Cas6 minibinder: interface mutants and what they suggest

The target is the CRISPR-associated endoribonuclease Cas6 from Campylobacterota, possibly a single domain of it. Cas6 enzymes cut CRISPR RNA precursors into shorter guides. Every structure and every binding outcome described here was computed; nothing was measured.

Target sequence: MKYFELKCTSYIKKNIELNNSFDILSSYINFSFTKDENLKKLHEKNDFKNYCFGNFYPIEKDKIYKSGNTYEFIIRSLDEESIYTLQRILRENINNSYLQVLQATKKEVKQFFISELYTITPTITTVKDENNKSIFWTVPKDGDILKLQEQLQNNLLKKYENFYNEKLEPTQNFIQLLEIKNQKPQSIFFTKKSDEKQIKVRLFGNKFKIVPNEDEVSQKLAFVALGCGLGEKQSYGGGFCLWK
Starting design (64 residues): MRVRFSDLKKLDPDSPEFREALRIYFAQTLGVTDLTDEEVQALVDQFKALGGNAFIVYEGFRFR

Co-folded model of the target and the binder:
Amino acid sequence: MKYFELKCTSYIKKNIELNNSFDILSSYINFSFTKDENLKKLHEKNDFKNYCFGNFYPIEKDKIYKSGNTYEFIIRSLDEESIYTLQRILRENINNSYLQVLQATKKEVKQFFISELYTITPTITTVKDENNKSIFWTVPKDGDILKLQEQLQNNLLKKYENFYNEKLEPTQNFIQLLEIKNQKPQSIFFTKKSDEKQIKVRLFGNKFKIVPNEDEVSQKLAFVALGCGLGEKQSYGGGFCLWK
Amino acid sequence: MRVRFSDLKKLDPDSPEFREALRIYFAQTLGVTDLTDEEVQALVDQFKALGGNAFIVYEGFRFR
């Protein structure tokens, strides 16, 4: 298995508050998708995404990304062609009022043994409540640990199967150890247009450290988490992982 | 001495050997060296409830 990574150096034209940064960055990436017909069709589908992105780095002490400075963000995908197309298109998006990508460096990553995953953006997971209504799994609702474990694995299985067009046969959950890093719900904010109004939406999630199981299927799923993100809402920046 | 997760899975969860291996596993994996007997028992119970295959914990073992 392989995933592909773009490390993007961004020039900030206008101060960006941390709370608005996901919305601004996701909008920049989304607009770039619309400049290629194949990427546009892929992005407009309501399917499991085969890409993810992390937020601008580093975070400043005052939580403002400064006009005139450069910051990095990372896009990953299992799909090589999407990454090659994005590498070109991201740099062509010069009219955004907040940022311009100056450089996008591509990297191919072959599958390797993953000792530890950790999320640097909130992982968004939805579960069904007792009324079959979709809700966010967050602290302090820790009584539903089994639902969390199942949903994290099921999401990764679907991402794998949708991209590779083959089924995995897990004998166990991919998680050996999961540590919940946050005491309070973590948020991703974005703006949604509804009925001629701009509505600010808040997604709730958690930050995790995960030690994956060592078997072949578990390691494949852990690798999918690196390439596609952990949990849901990757198009908004959810579940971007690093490894150790 | 290091304890791998596979080593834990071979031990009887109700044994003193499992409890000792568990303390080493959490020390090396999370840097947690001060688990109480009550916390160890809670981890044993959770391990069994998760089918002898996983741990799911809060940072610093804040059980609410």
């Amino acid at each position: 298995m392989k995933y592909f990574e773009l490390k993007c150096t961004s020039y900030i034209k206008k101060n960006i508050e941390l709370n608005n940064s996901f919305d601004i960055l996701s909008s920049y990436i989304n607009f770039s998708f619309t400049k290629d017909e194949n990427l546009k069709k892929l992005h407009e589908k309501n399917d499991f995404k085969n890409y993810c992105f992390g937020n601008f780095y580093p975070i400043e002490k005052d939580k403002i990304y400064k006009s005139g400075n450069t910051y990095e963000f990372i896009i990953r995908s299992l799909d090589e062609e999407s990454i090659y197309t994005l590498q070109r298109i991201l740099r062509e998006n010069i009219n955004n009022s907040y940022l311009q990508v100056l450089q996008a460096t591509k990297k191919e990553v072959k599958q390797f043994f993953i000792s530890e995953l950790y999320t640097i953006t909130p992982t968004i997971t939805t579960v069904k409540d007792e009324n079959n209504k979709s809700i966010f799994w967050t602290v302090p609702k820790d009584g539903d640990i089994l639902k969390l474990q199942e949903q994290l694995q099921n999401n990764l299985l679907k991402k794998y199967e949708n991209f590779y067009n083959e089924k995995l046969e897990p004998t166990q959950n991919f998680i050996q150890l999961l540590e919940i890093k946050n005491q309070k719900p973590q948020s991703i904010f974005f703006t949604k247009k509804s009925d001629e109004k701009q509505i600010k939406v808040r997604l709730f999630g958690n930050k995790f450290k995960i030690v994956p199981n060592e078997d072949e299927v578990s390691q494949k799923l852990a690798f999918v988490a690196l390439g596609c993100g952990l949990g849901e809402k990757q198009s908004y920046g959810g579940g971007f992982c690093l490894w150790k | 001495m290091r304890v791998r997760f596979s080593d834990l899975k071979k031990l009887d969860p109700d044994s003193p050997e499992f409890r000792e291996a568990l303390r080493i596993y959490f020390a090396q994996t999370l840097g947690v060296t001060d688990l109480t007997d009550e916390e160890v028992q809670a981890l044993v119970d959770q391990f069994k409830a998760l089918g002898g295959n996983a741990f799911i914990v809060y940072e610093g073992f804040r059980f609410r």

The starting design was a small protein of three helices and a strand. In the model, the strand did much of the holding: binder Phe55 and Val57 paired through their backbones with target Gln176, Leu178 and Ile180, extending a target strand. Next to them, binder Ile56 lay against target Ile145, Gln149 and Leu178, and binder Tyr58 against target Val139, Asp142 and Ile180. Binder Glu59 formed a salt bridge with target Lys181, although target Glu179 was also close. Helix 2 covered target Leu177 with Phe26, Thr29 and Leu30, while its Tyr25 hydrogen-bonded to target Gln176. Helix 1 contributed Phe5, against Gln176, and Lys9, hydrogen-bonded to target Gln172. Leu50 on helix 3 met target Leu146. This design was the first parent.

The first mutant carried methionine in place of Lys9 (helix 1) and tyrosine in place of Phe55 (strand). Binding outlook: likely negative, by a large margin. The parent's Lys9 had hydrogen-bonded to target Gln172, and Phe55 had paired through its backbone with Gln176 and Leu178. The mutant had no reliably modelled placement, so its new contacts cannot be read. Methionine cannot replace lysine's hydrogen bond, which may be part of the reason. The parent was kept.

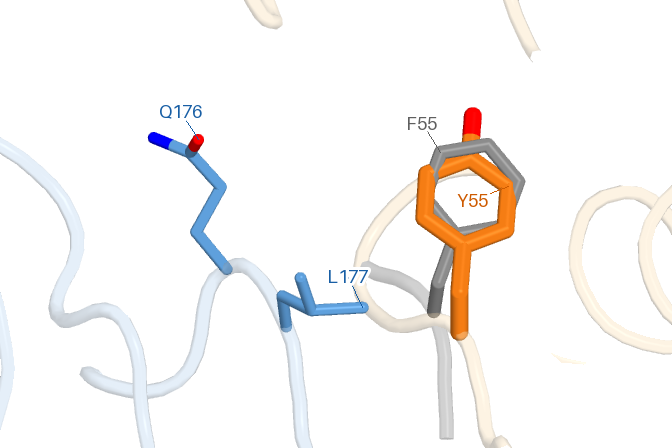
Tyrosine in place of Phe55, with the old side chain in gray, the new one in orange and target Gln176 and Leu177 in blue. In every panel, a dashed line is a polar contact in that particular model; only those that persist from model to model count as bonds in the text.

The next mutant had phenylalanine in place of Tyr25 (helix 2) and arginine in place of Tyr58 (strand). For the target, the pair was predicted to be strongly unfavorable. Tyr25 had hydrogen-bonded to target Gln176; Phe25 lost that bond and rested on target Leu177 instead. Arg58 kept contact with target Val139 and Ile180 and exchanged a hydrogen bond to Asp142 for a salt bridge. Binder Thr29 also came away from Leu177. The lost tyrosine hydroxyl at position 25 may have mattered, but the two changes were not separated. The parent stayed the same.

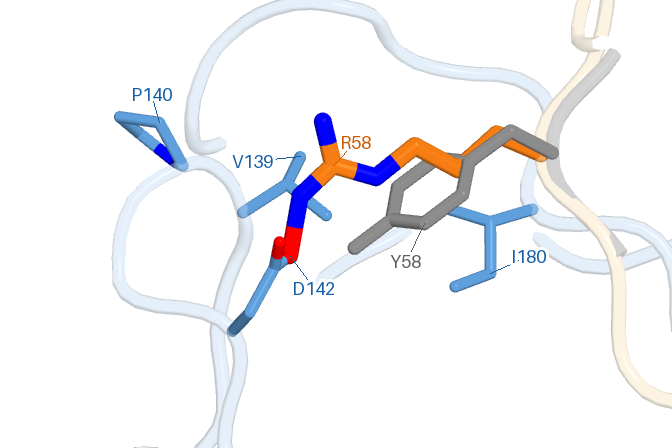
Arginine in place of Tyr58, shown with target Val139, Pro140, Asp142 and Ile180.

Another mutant put lysine in place of both Tyr25 and Glu59, the latter in the loop after the strand. If you make these two substitutions in this binder, predicted binding to the target goes down sharply. Glu59 had formed a salt bridge with target Lys181 and a backbone pairing with target Ile180, while Tyr25 had bonded to Gln176. No trustworthy arrangement came out of the model for the mutant. A lysine at 59 would bring positive charge towards Lys181, a likely source of repulsion. The parent was retained.

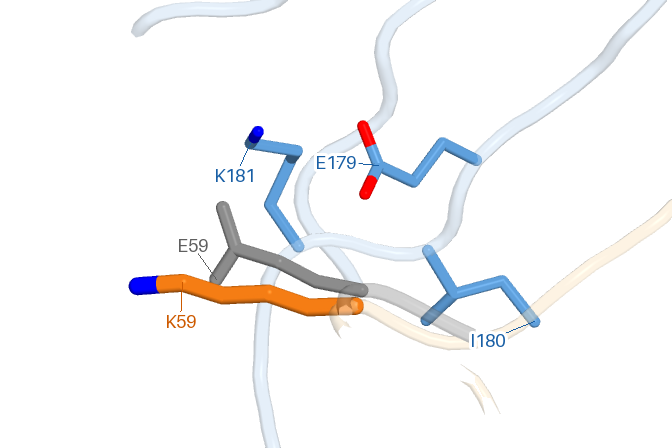
Lysine in place of Glu59, shown with target Glu179, Ile180 and Lys181.

Then came valine in place of Phe5 (helix 1) together with asparagine in place of Leu30 (helix 2). Relative to the parent, this mutant was predicted to make the interaction with the target neither stronger nor weaker. Val5 touched target Gln176, Leu177 and Val211, where Phe5 had touched only Gln176. Asn30 gave up Leu30's contacts with Leu177, Glu179 and Lys209 for a hydrogen bond to target Lys181. The binder also sat differently on the target, so these contacts do not explain the tie side chain by side chain. With no gain, the parent was not replaced.

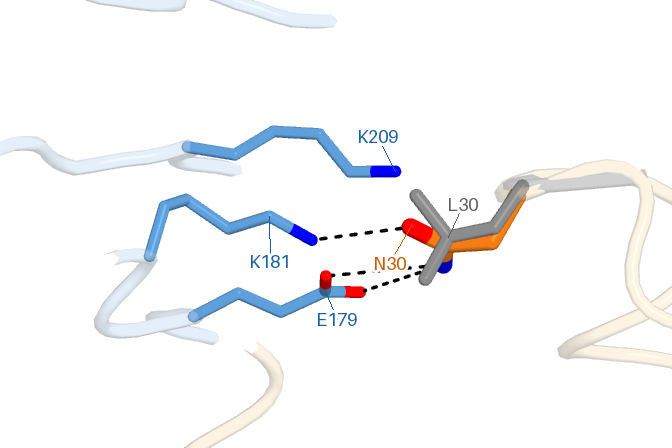
Asparagine in place of Leu30, with the old binder laid onto the new pose and target Glu179, Lys181 and Lys209 drawn.

The following mutant had serine in place of Ala54, in the loop just before the strand, and tyrosine in place of Arg62, in the loop near the end of the chain. Binding outlook: likely positive. Ala54 had made only marginal contact with the target. The Ser54 side chain hydrogen-bonded to target Gln149 and to the backbone of Ile175. Arg62 had no steady partner, and Tyr62 only grazed target Glu179. Serine's hydroxyl gave this polar spot something to bond with, which probably helped, though Tyr62 cannot be ruled out. This mutant became the new parent.

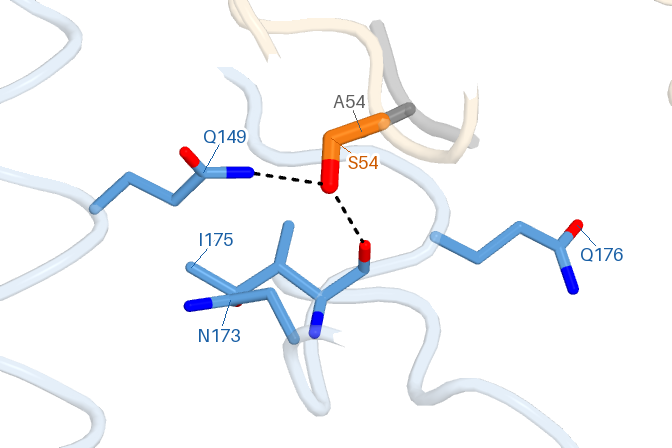
Serine in place of Ala54, shown with target Gln149, Asn173, Ile175 and Gln176.

On the new parent, arginine was placed at Tyr25 and alanine at Ile56, in the middle of the strand. For the target, this was predicted to be strongly unfavorable. Arg25 kept the hydrogen bond to target Gln176, and Ala56 still touched target Ile145 and Leu178. The losses showed up nearby: binder Phe26 and Thr29 let go of Leu177, and Gln46 of Ile145. Alanine is much smaller than isoleucine and may have filled the site poorly, but the share owed to each substitution is unknown. The parent held.

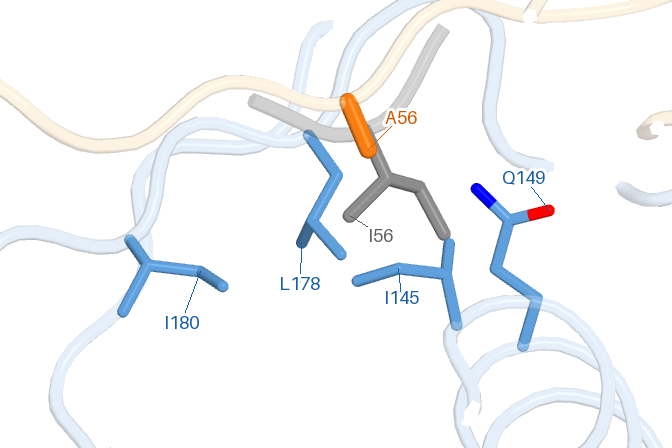
Alanine in place of Ile56, shown with target Ile145, Gln149, Leu178 and Ile180.

Next, valine replaced Thr29 (helix 2) and lysine replaced Phe55. If you make both changes in this binder, predicted binding to the target goes down by a wide margin. Thr29 had been in contact with target Leu177, and Phe55 had supplied the backbone pairing with Gln176 and Leu178. The model could not place the mutant with confidence, so there was no interface to compare. Like the earlier tyrosine, lysine brings polarity to a position held by a purely hydrophobic ring, a plausible common problem. The parent was unchanged.

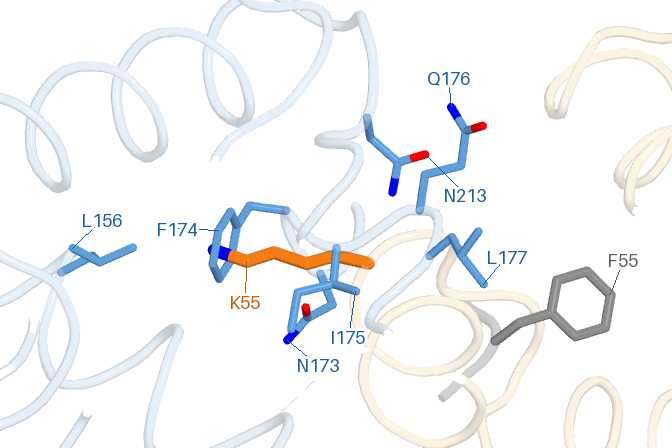
Lysine in place of Phe55, laid onto the earlier design's pose, with target residues including Phe174, Gln176 and Leu177.

A further mutant carried serine in place of Asn53 (the loop before the strand) and histidine in place of Val57 (strand). Relative to the parent, it was predicted to make the interaction with the target weaker. Asn53 had rested on target Gln172; Ser53 instead used its backbone to hydrogen-bond to target Asn213. His57 kept all of Val57's listed contacts: the pairing with Leu178 and Ile180 and the touch on Glu179. Binder Phe26 lost its hold on Leu177. These contacts do not clearly account for the drop. The parent remained.

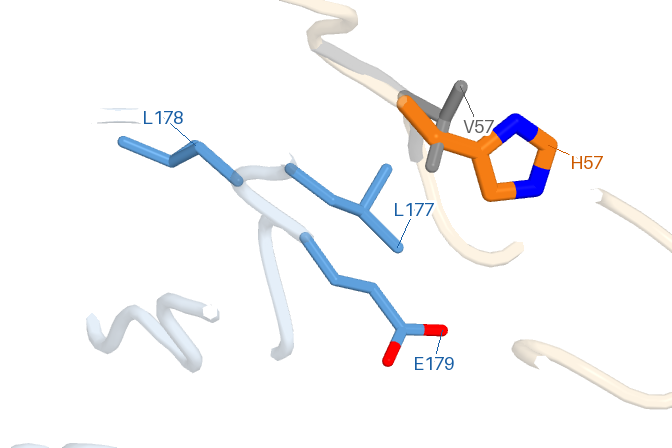
Histidine in place of Val57, shown with target Leu177, Leu178 and Glu179.

The next pair was phenylalanine in place of Leu30 and histidine in place of Leu50 (helix 3). Binding outlook: likely negative, and heavily so. Leu30 had covered target Leu177 and Glu179, while Leu50 had covered Ile145, Leu146 and Gln149. The mutant's placement was too uncertain to show what replaced them. Histidine is more polar than leucine and probably suits the greasy Ile145 and Leu146 less well, though Phe30 may share the blame. The parent stood.

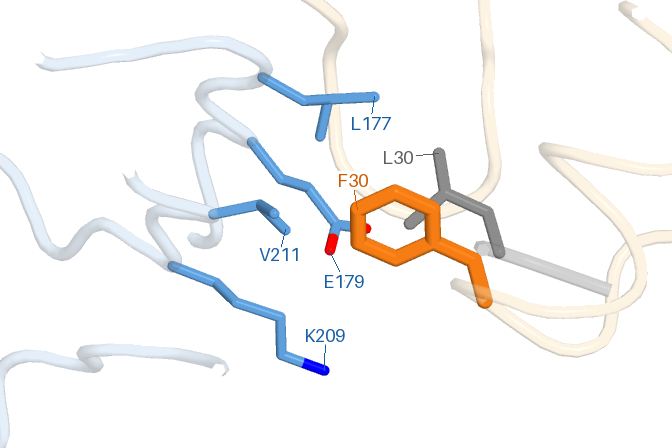
Phenylalanine in place of Leu30, shown with target Leu177, Glu179, Lys209 and Val211.

Then glutamate replaced Leu30 and arginine again replaced Tyr58. For the target, the combination was predicted to be unfavorable. Glu30 kept contact with Leu177 and gained a salt bridge with target Lys209, but it also lay near the like-charged Glu179. Arg58 formed a salt bridge with Asp142 and lost Tyr58's contacts with Val139 and Ile180. Crowding two negative charges together at position 30 is one likely cost. The parent was carried on.

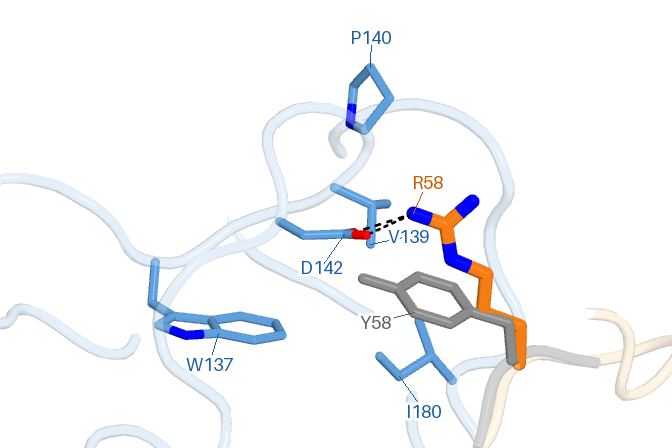
Arginine in place of Tyr58, shown with target Trp137, Val139, Pro140, Asp142 and Ile180.

Lysine in place of Leu30 came with asparagine in place of Gln46 (helix 3). If you make these substitutions in this binder, predicted binding to the target goes up. Lys30 formed salt bridges with target Glu116 and Glu179 while still lying against Leu177. Asn46 kept only a trace of Gln46's contact with Ile145. Elsewhere, binder Glu59 moved its salt bridge from Lys181 to Lys209. Positive charge facing two glutamates is the likeliest benefit, although the pair was not split. This mutant became the parent.

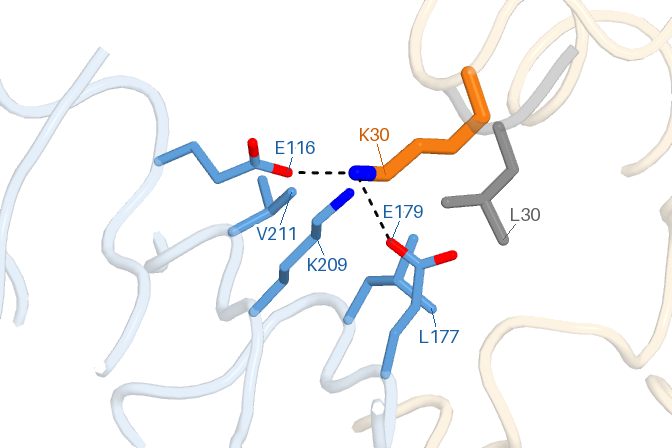
Lysine in place of Leu30, shown with target Glu116, Leu177, Glu179, Lys209 and Val211.

On that parent, methionine replaced Leu50 and glutamine replaced Ile56. Relative to the parent, the mutant was predicted to make the interaction with the target stronger. Met50 held on to Ile145 and Leu146 but lost Gln149. Gln56 hydrogen-bonded to that same Gln149 and stayed on Leu178, giving up Ile145. Ser54 lost its bond to the Ile175 backbone. The new hydrogen bond between two polar side chains may explain the gain, with Met50's part unresolved. This mutant was the next parent.

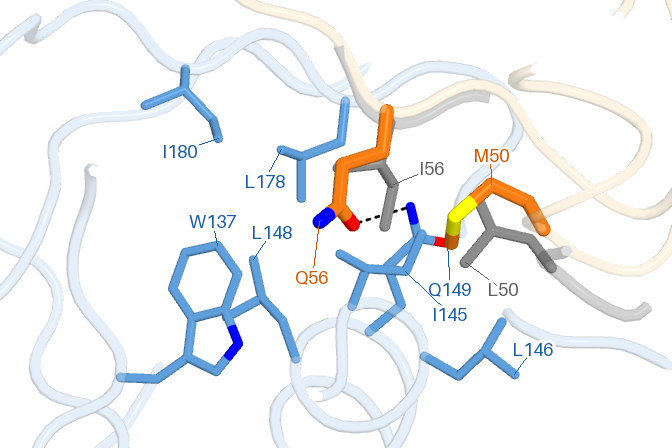
Glutamine in place of Ile56 and methionine in place of Leu50, shown with target residues including Ile145, Leu146, Gln149 and Leu178.

Serine in place of Phe5 was then combined with leucine in place of Gln56. Binding outlook: likely negative, by a large margin. Phe5 had rested on target Gln176, and Gln56 had bonded to Gln149. No dependable pose emerged, so the new contacts are unknown. Serine is far smaller than phenylalanine and would cover less of the target, a possible contributor. The parent was not displaced.

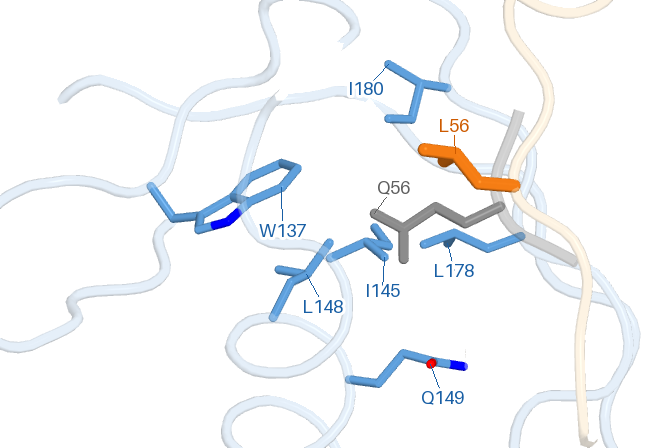
Leucine in place of Gln56, shown with target residues including Ile145, Gln149, Leu178 and Ile180.

Leucine in place of Gln56 appeared again, now with lysine in place of Arg2 in the loop at the start of the chain. For the target, this was predicted to be unfavorable. Neither Arg2 nor Lys2 had a steady target contact. Leu56 touched Ile145, Leu178 and Ile180 but lost the hydrogen bond to Gln149. That loss is the likelier cause, since position 2 stayed away from the target and kept its charge. The parent was left as it was.

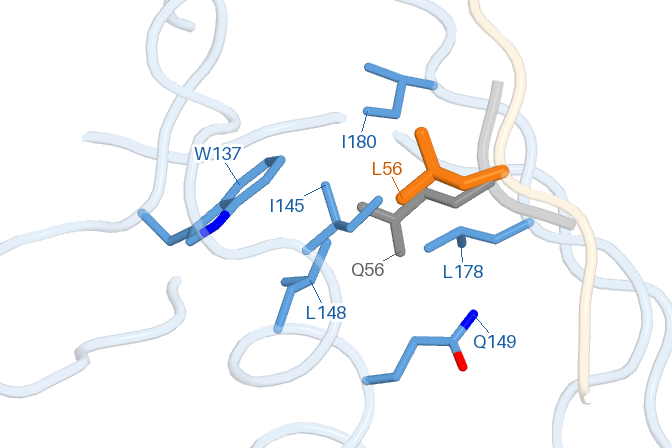
Leucine in place of Gln56 in the mutant that also carried Lys2, shown with target residues including Gln149, Leu178 and Ile180.

Next, serine replaced Lys9 and glutamine replaced Glu59. If you make both in this binder, predicted binding to the target goes down steeply. Ser9 lost the hydrogen bond to Gln172. Gln59 kept the backbone pairing with Ile180 and the contact with Lys181, but lost the salt bridge with Lys209. Binder Gln56 and Tyr62 also lost their hydrogen bonds to Gln149 and Glu179. Glutamine carries no charge to offer the lysines, a probable part of the loss. The parent persisted.

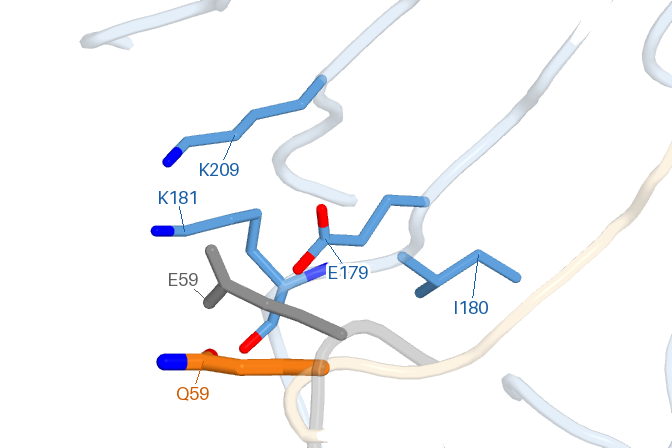
Glutamine in place of Glu59, shown with target Glu179, Ile180, Lys181 and Lys209.

Another mutant had tryptophan in place of Phe5 and arginine in place of Glu59. Relative to the parent, it was predicted to make the interaction with the target much weaker. Phe5 had touched Gln176, and Glu59 had bridged to Lys209 beside Lys181. The mutant had no pose worth interpreting. Arginine would set positive charge against those two lysines, a likely penalty, while the larger Trp5 remains a second suspect. The parent was again kept.

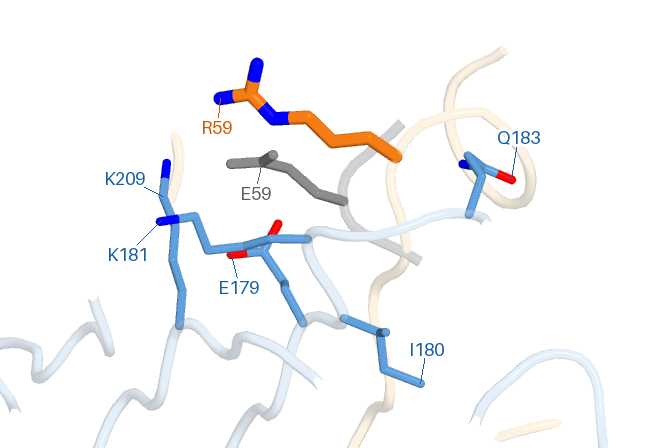
Arginine in place of Glu59, laid onto the earlier design's pose, with target Glu179, Ile180, Lys181, Gln183 and Lys209 drawn.

The best design overall was therefore the one with Ser54, Tyr62, Lys30, Asn46, Met50 and Gln56, predicted to bind far better than the starting design.

Final design: MRVRFSDLKKLDPDSPEFREALRIYFAQTKGVTDLTDEEVQALVDNFKAMGGNSFQVYEGFYFR

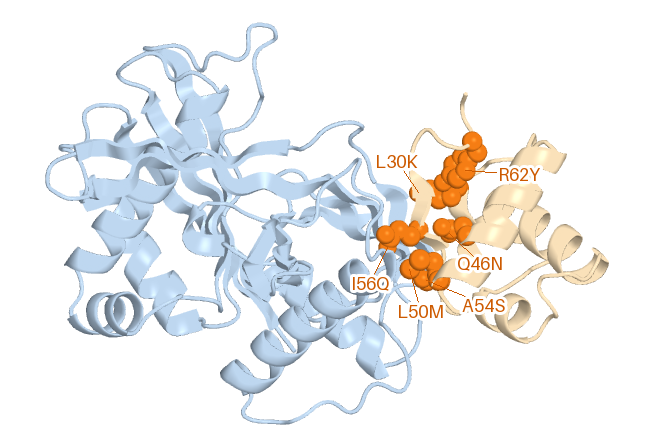
The whole final complex, with the target in pale blue, the binder in pale orange and the side chains that differ from the start as orange spheres.

Taken together, the predictions favor a binder whose strand pairs with target residues 176 to 180. Phe55 is best left alone, since tyrosine and lysine both came with large predicted losses. Position 56 seems to want a side chain that can hydrogen-bond to target Gln149: glutamine came with a gain, leucine in its place with losses. Ser54 offers polar contacts to the same area. Position 59 should stay negative, facing Lys181 and Lys209; lysine, glutamine and arginine all accompanied steep drops. Position 30 faces Glu116 and Glu179 and favors positive charge; glutamate there came with a loss, and asparagine with no change. Position 50 favors a flexible, greasy side chain against Ile145 and Leu146, and histidine is best avoided. Tyr25, Tyr58 and Lys9 are also safest kept, as every mutant that changed them was predicted to be worse. Phe5 tolerated valine in one mutant, but serine and tryptophan came with large losses. Most of these substitutions were tested in pairs, so the advice for any single position remains provisional.